Minibinder substitutions against a Dactylosporangium chorismate mutase domain

The target was a chorismate mutase domain-containing protein from Dactylosporangium, possibly represented here by a single domain.

Target sequence: MAAITMEQQPAADEHIAGLRNRIDEIDAALVALWKERAAISREVGATRVAAGGTRLVLSREREILERFSAELGADGTQLALLILRAGRGPL

The starting design, an 87-residue minibinder: SREERYREFLDALEAEIKEYLEEKYEKAKSEEEKAAVRKARKRLLEALRKAREDIGALKELIEVLKENYPKPFVLFIIQIAAEILAQ

Predicted complex (target, then binder):
């Protein structure tokens, strides 16, 4: 038992390190997409205000919330609340 | 100003309520369902009118929203309101 566990631990550690490298890449992509999405959303709002409309279009935001909630459940709702806040910019 | 942001928020919410309930009215399959949508519309718009005149009435508006919208949207509205009022 102990000998088998010790012989397999270097391979498990290497596999875990590989998975962590992939997670790091995913985390970097998520941050980049978050920033890009927020910038685009703020530009949409600014464009709407410049054209005489409102900064917020809550029906659009409702649809986004529904999609994230349907795909990710309660965690999706929380995530959507955060990304929508980032996209509103300063109120 | 906070007052300007609050007014803009309520304007956006009014537009959303009208669009949402129009969708529900169009999908309604009976006169009973249509009557329920008309009643919800009246209640929501009256609560919104009160919230325009008195920010203290915002709590009542949120309660009527809870009766008519899924919880995620209500949480979203509470978040926006809190952001405006913290200014």

The site comprised a target loop at T54 to L56, helical residues from L58 to R88, and a loop at G89 to L91. It mixed exposed leucines with charged side chains such as E61, R62 and R88. The binder faced it mainly with helices 1 and 4, and every substitution below was made in the binder. All structures and outcomes were model predictions, with none checked by experiment.

Round 1 made E16R in helix 1, and predicted binding was far poorer than for the starting design. E16 had rested against target L58, S59 and R62, with a hydrogen bond to the S59 backbone and a salt bridge to R62. The arginine variant could not be placed reliably. A positive charge facing R62 was a plausible cause.

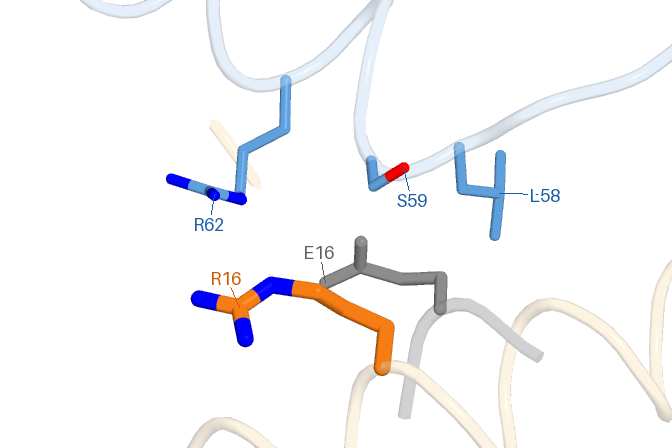
E16R beside target L58, S59 and R62, with the old side chain in gray, the new one in orange and target residues in blue. Throughout, dashed lines are the polar contacts of just the one model drawn; some don't hold up in repeat predictions, and the text doesn't count them.

Round 2 paired F76M with I80R in helix 4, a change modelled as neutral for binding. Methionine kept the phenylalanine's contacts with target E61, L65 and L81 but gave up L58 and L84. R80 formed a salt bridge to target E61 while lying, as I80 had, against the positive R88. Gains and losses may have cancelled, and the pair was not kept.

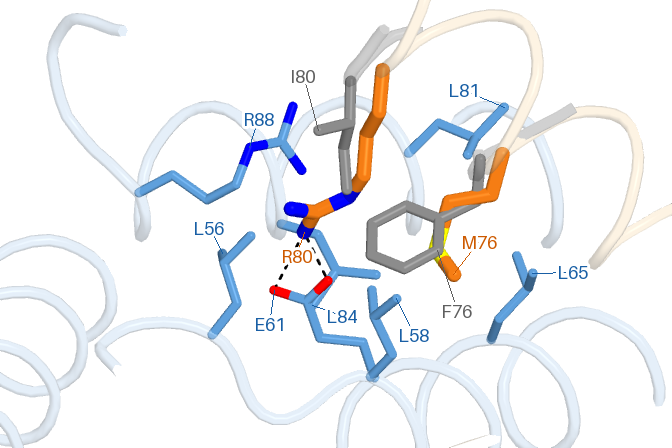
F76M and I80R with target L56, L58, E61, L65, L81, L84 and R88.

In round 3, expected binding after E16N was about the same. Asparagine still touched target L58 and replaced the salt bridge to R62 with a hydrogen bond, though it lost S59. This suggested that a neutral polar partner for R62 could serve here. E16 stayed.

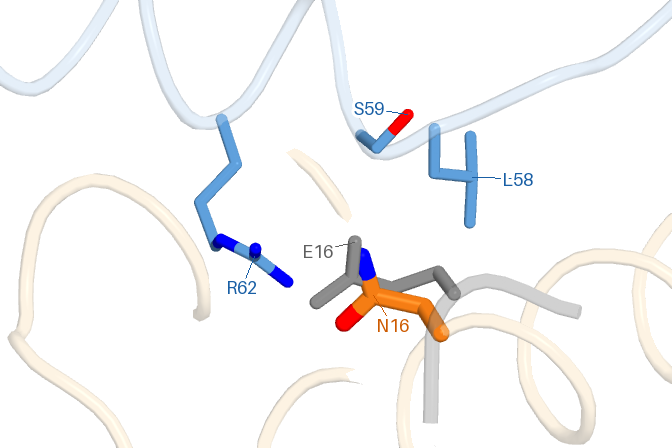
E16N with target L58, S59 and R62.

Round 4 compared A12V plus F73W with the running best, and the computed outcome was negative for binding. In helix 1, valine added target T54 to the alanine's contacts with L56 and L58. In helix 4, tryptophan kept target R62 but lost L58, and binder E23 and Y69 also let go of R62. The larger ring may have disturbed that cluster, although neither substitution was tested alone.

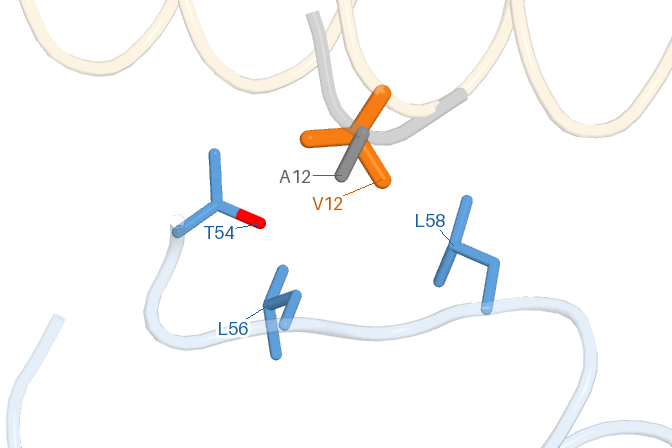
A12V with target T54, L56 and L58.

Round 5 combined E16Y, P72H and Q87F, and binding was predicted to be far poorer. The old residues had held three separate places on the target: E16 at L58, S59 and R62, P72 at T77, and Q87 at the L91 backbone. With bulky rings at all three, no dependable complex emerged, so the cause could not be located.

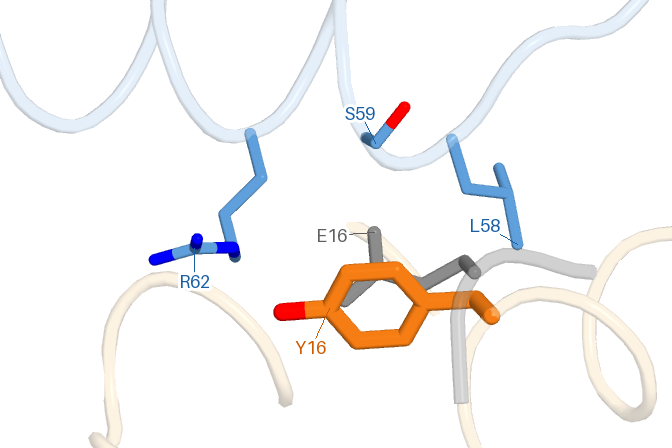
E16Y with target L58, S59 and R62.

Round 6 tried F73R alone, a predicted downgrade to binding. Phenylalanine had covered target L58 and R62, whereas arginine touched only R62 and brought a like charge close to it. The binder shifted, and its E16 lost packing against both residues. Repulsion from R62 probably contributed.

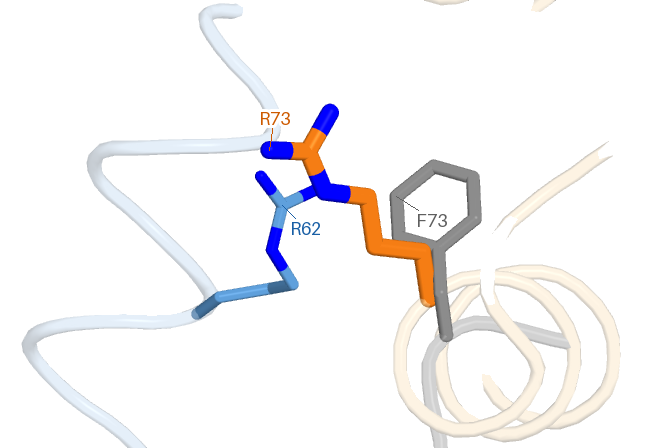
F73R beside target R62, with the old binder overlaid on the new pose.

In round 7, modelled binding after R5V and Q79Y was essentially unchanged. Valine in helix 1 lay against target L91 as arginine had. Tyrosine in helix 4 traded the glutamine's hydrogen bond to target R88 for packing on L81. Binder E8 gained a salt bridge to target R55 while binder E23 lost its own to R62. The pair was set aside.

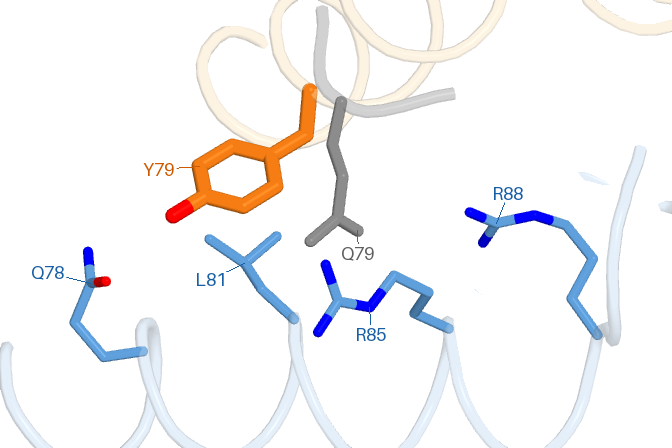
Q79Y with target Q78, L81, R85 and R88.

Round 8 set L13Y against the running best, with a negative computed outcome for binding. The helix 1 leucine had made a nonpolar contact with target L58, and the tyrosine variant had no trustworthy placement. A large ring with a hydroxyl may have fitted that spot badly.

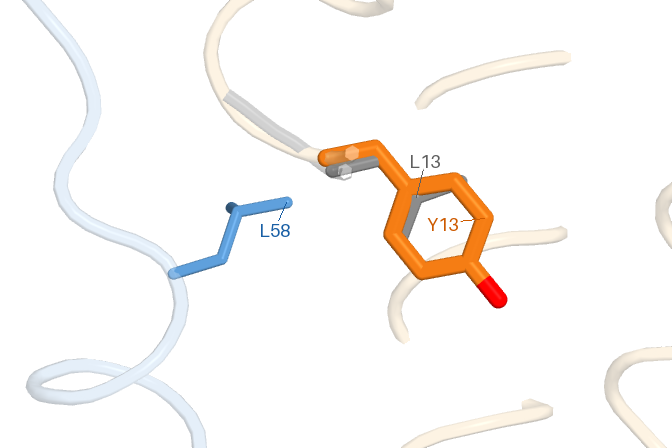
L13Y with target L58.

Round 9 made L13F, Y20F and P72V together, and binding was expected to be poorer. F13 still met target L58, F20 still met R62, and V72 added L65 to the proline's contact with T77. These contacts did not explain the decline, though it was another setback involving a ring at position 13.

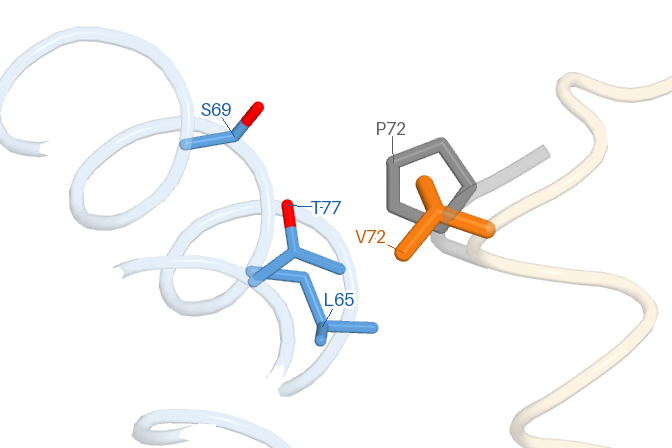
P72V with target L65, S69 and T77.

Round 10 introduced F73V and F76N, a large predicted upgrade to binding. V73 kept target R62 and released L58. N76 gave up target L58 and L84 but retained L65 and L81, and it hydrogen-bonded to both E61 and R88. An amide can donate to a carboxylate and accept from an arginine, so it plausibly suited this charged pair better than a phenyl ring. The credit belonged to the two substitutions jointly, and both entered the running best.

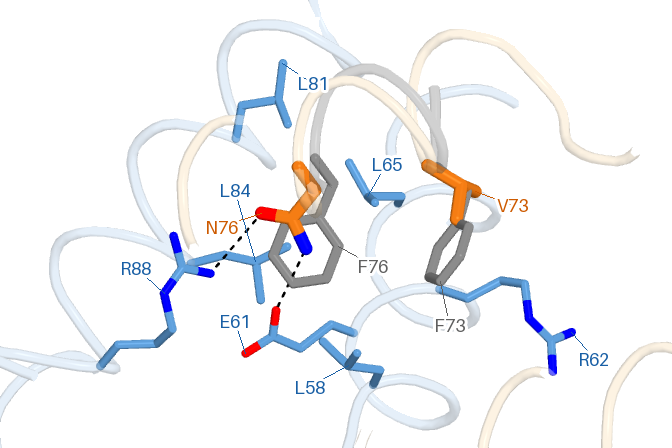
F76N and F73V with target L58, E61, R62, L65, L81, L84 and R88.

In round 11, predicted binding after A12V and N76T was much weaker. V12 again added target T54. Threonine only grazed target E61, L65, L81 and R88, and both hydrogen bonds disappeared. Its shorter reach seemed the likelier cause, but A12V had now appeared in two declining variants and could not be cleared.

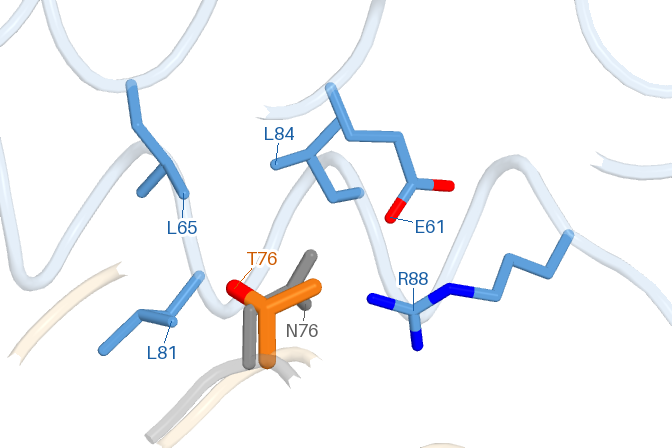
N76T with target E61, L65, L81, L84 and R88.

Round 12 compared Q87E with the running best, and the computed outcome was flat for binding. At the binder's C-terminus, glutamine and glutamate each only brushed target L91, so the charge apparently had little to act on. Q87 stayed.

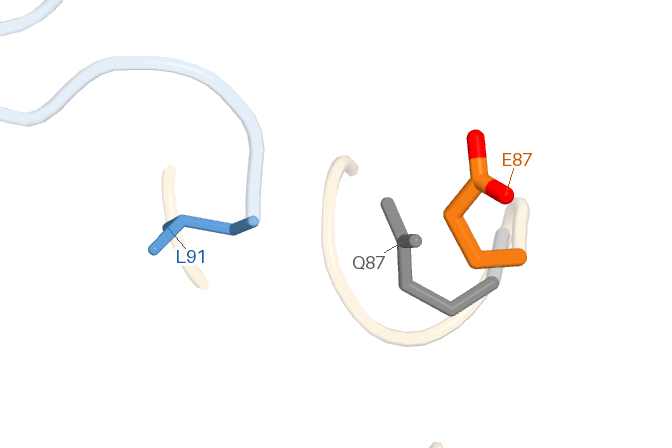
Q87E with target L91.

Round 13 made F9L, E16L and Y20E in helix 1, and binding was predicted to be poorer. L9 largely lost the phenylalanine's contact with target L56. L16 rested on target L58 and S59 but could make neither of the glutamate's polar bonds. E20 gained a salt bridge to target R62 while binder E23 lost one. The new charge pair apparently did not offset the combined losses.

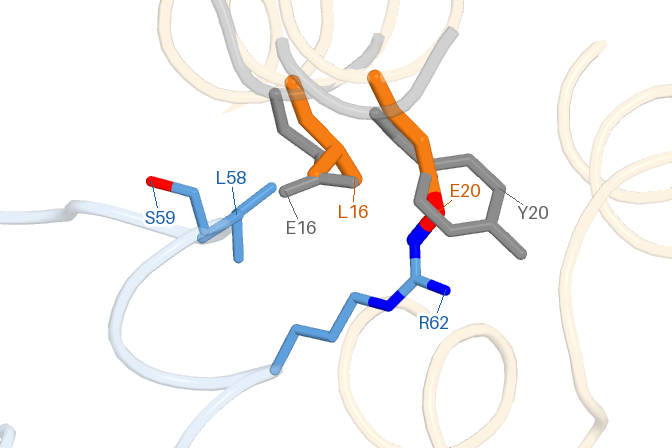
E16L and Y20E with target L58, S59 and R62.

Round 14 tried L13I, which was modelled as neutral for binding. Isoleucine met target L58 just as leucine had. Together with the aromatic variants, this suggested that position 13 suited a medium aliphatic side chain. L13 was retained.

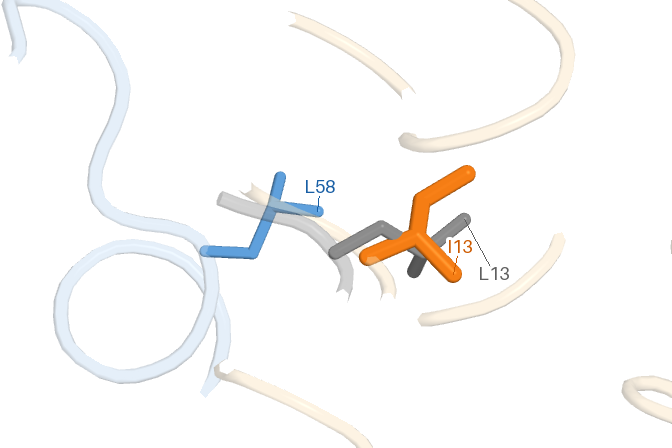
L13I with target L58.

In round 15, expected binding after R5I, Y20L and E83R was weaker. I5 kept target L91 and removed a like charge near R55. R83, in helix 4, left target R85 for L91 and a hydrogen bond to the G89 backbone. L20 scarcely reached target R62, and binder E16 also lost its packing there. Thinner cover of R62 may have mattered, as may a new positive charge near the target's arginines.

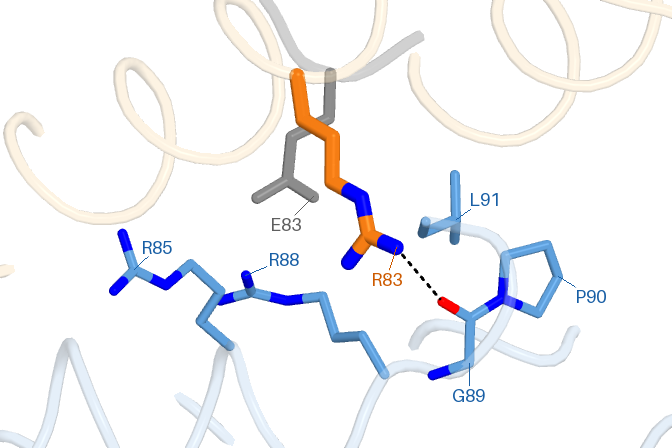
E83R with target R85, R88, G89, P90 and L91.

Round 16 set P72R against the running best, and the computed outcome was positive for binding. Proline had touched target T77, while the longer arginine lay along L65 and S69. That extra reach probably helped, and the nearby target E66 offered a complementary charge, although no salt bridge appeared in this round. R72 joined the running best.

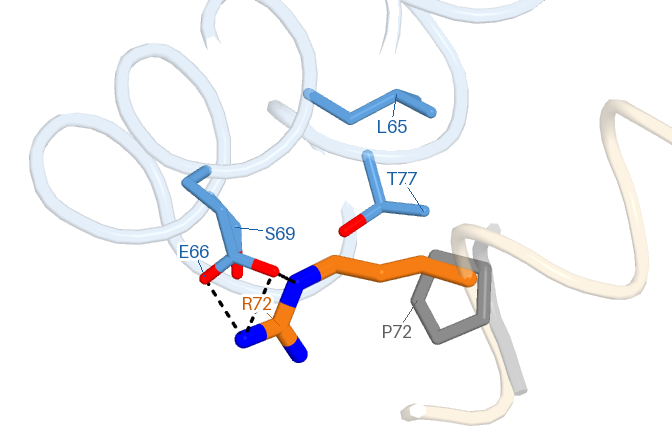
P72R with target L65, E66, S69 and T77.

Round 17 combined Y20D, N76H and Q79K, and predicted binding was far poorer. The changes removed the ring on target R62 and the amide linking E61 with R88, and put a positive charge where glutamine had touched R85. Any of these could have hurt, but the complex was too uncertain to tell them apart.

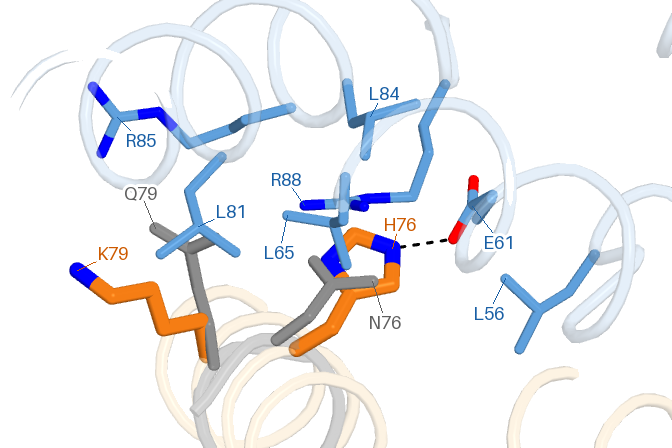
N76H and Q79K with target L56, E61, L65, L81, L84, R85 and R88.

Round 18 brought R5V, E8D and Q79N, a predicted upgrade to binding. Binder E8 had lacked a stable contact, but the shorter D8 settled against target T54 and R55 and hydrogen-bonded to the backbone of R55 and L56. V5 kept its packing on target L91 without the arginine's hydrogen bond, and N79 left R85 and only skimmed L81. Binder F9, R72 and L75 gained contacts with target L56, T77 and L81, respectively. Anchoring of the loop by D8 was an attractive explanation, though it was not isolated. All three were carried forward.

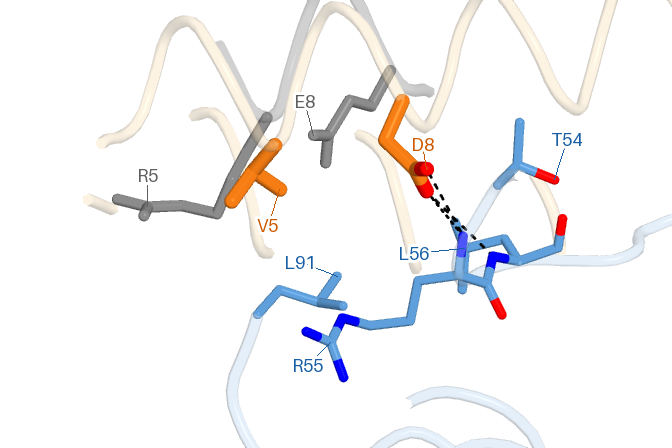
E8D and R5V with target T54, R55, L56 and L91.

In round 19, modelled binding after L75Y and N76L was weaker. Y75 lost the leucine's contact with target L81 and found no steady replacement. L76 packed against target E61, L65 and L81 but could not hydrogen-bond to E61 or R88. Binder D8 also lost target T54 and R55. The result was consistent with a need for the amide at 76, although L75Y might also have contributed.

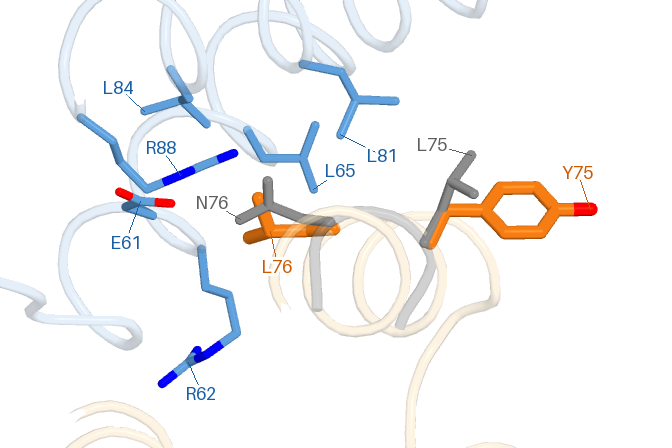
N76L and L75Y with target E61, R62, L65, L81, L84 and R88.

The best design overall came from round 18 and carried R5V, E8D, P72R, F73V, F76N and Q79N. It was predicted to bind far better than the start, with a confidently modelled interface in which binder R72 also formed a salt bridge to target E66.

Final sequence: SREEVYRDFLDALEAEIKEYLEEKYEKAKSEEEKAAVRKARKRLLEALRKAREDIGALKELIEVLKENYPKRVVLNIINIAAEILAQ

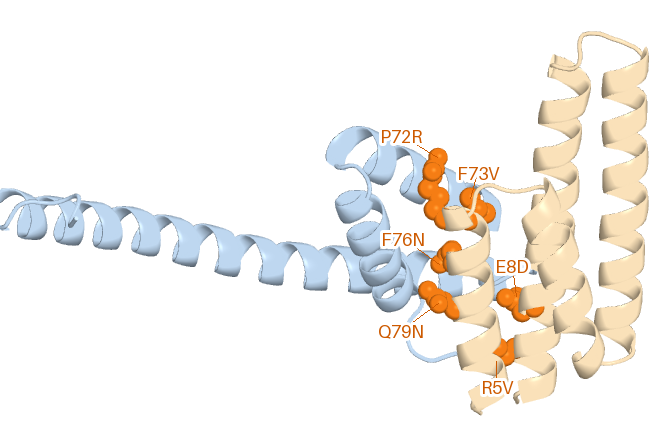
The final complex, with the target in pale blue, the binder in pale orange and side chains that differ from the start as orange spheres.

On binder helix 1, the predictions favored nonpolar cover for target L56 and L58 from F9, A12 and a leucine or isoleucine at 13. Target R62 was best served by glutamate or asparagine at 16, supported by Y20 and E23. The best design also held the target's T54 to L56 loop with a short acidic residue at 8. On helix 4, the predictions favored a small V73 together with N76 bridging target E61 and R88, a long R72 reaching toward E66 and S69, and L75 on target L81. Binder positions 5 and 87 seemed more tolerant.

The predictions argued most directly against arginine at binder positions 16 and 73, beside target R62, and against tyrosine at 13. With less certainty, since the changes came in combinations, they also disfavored other large rings at 13, 16 and 73, removing the ring at 20, and replacing N76 with threonine, histidine or leucine.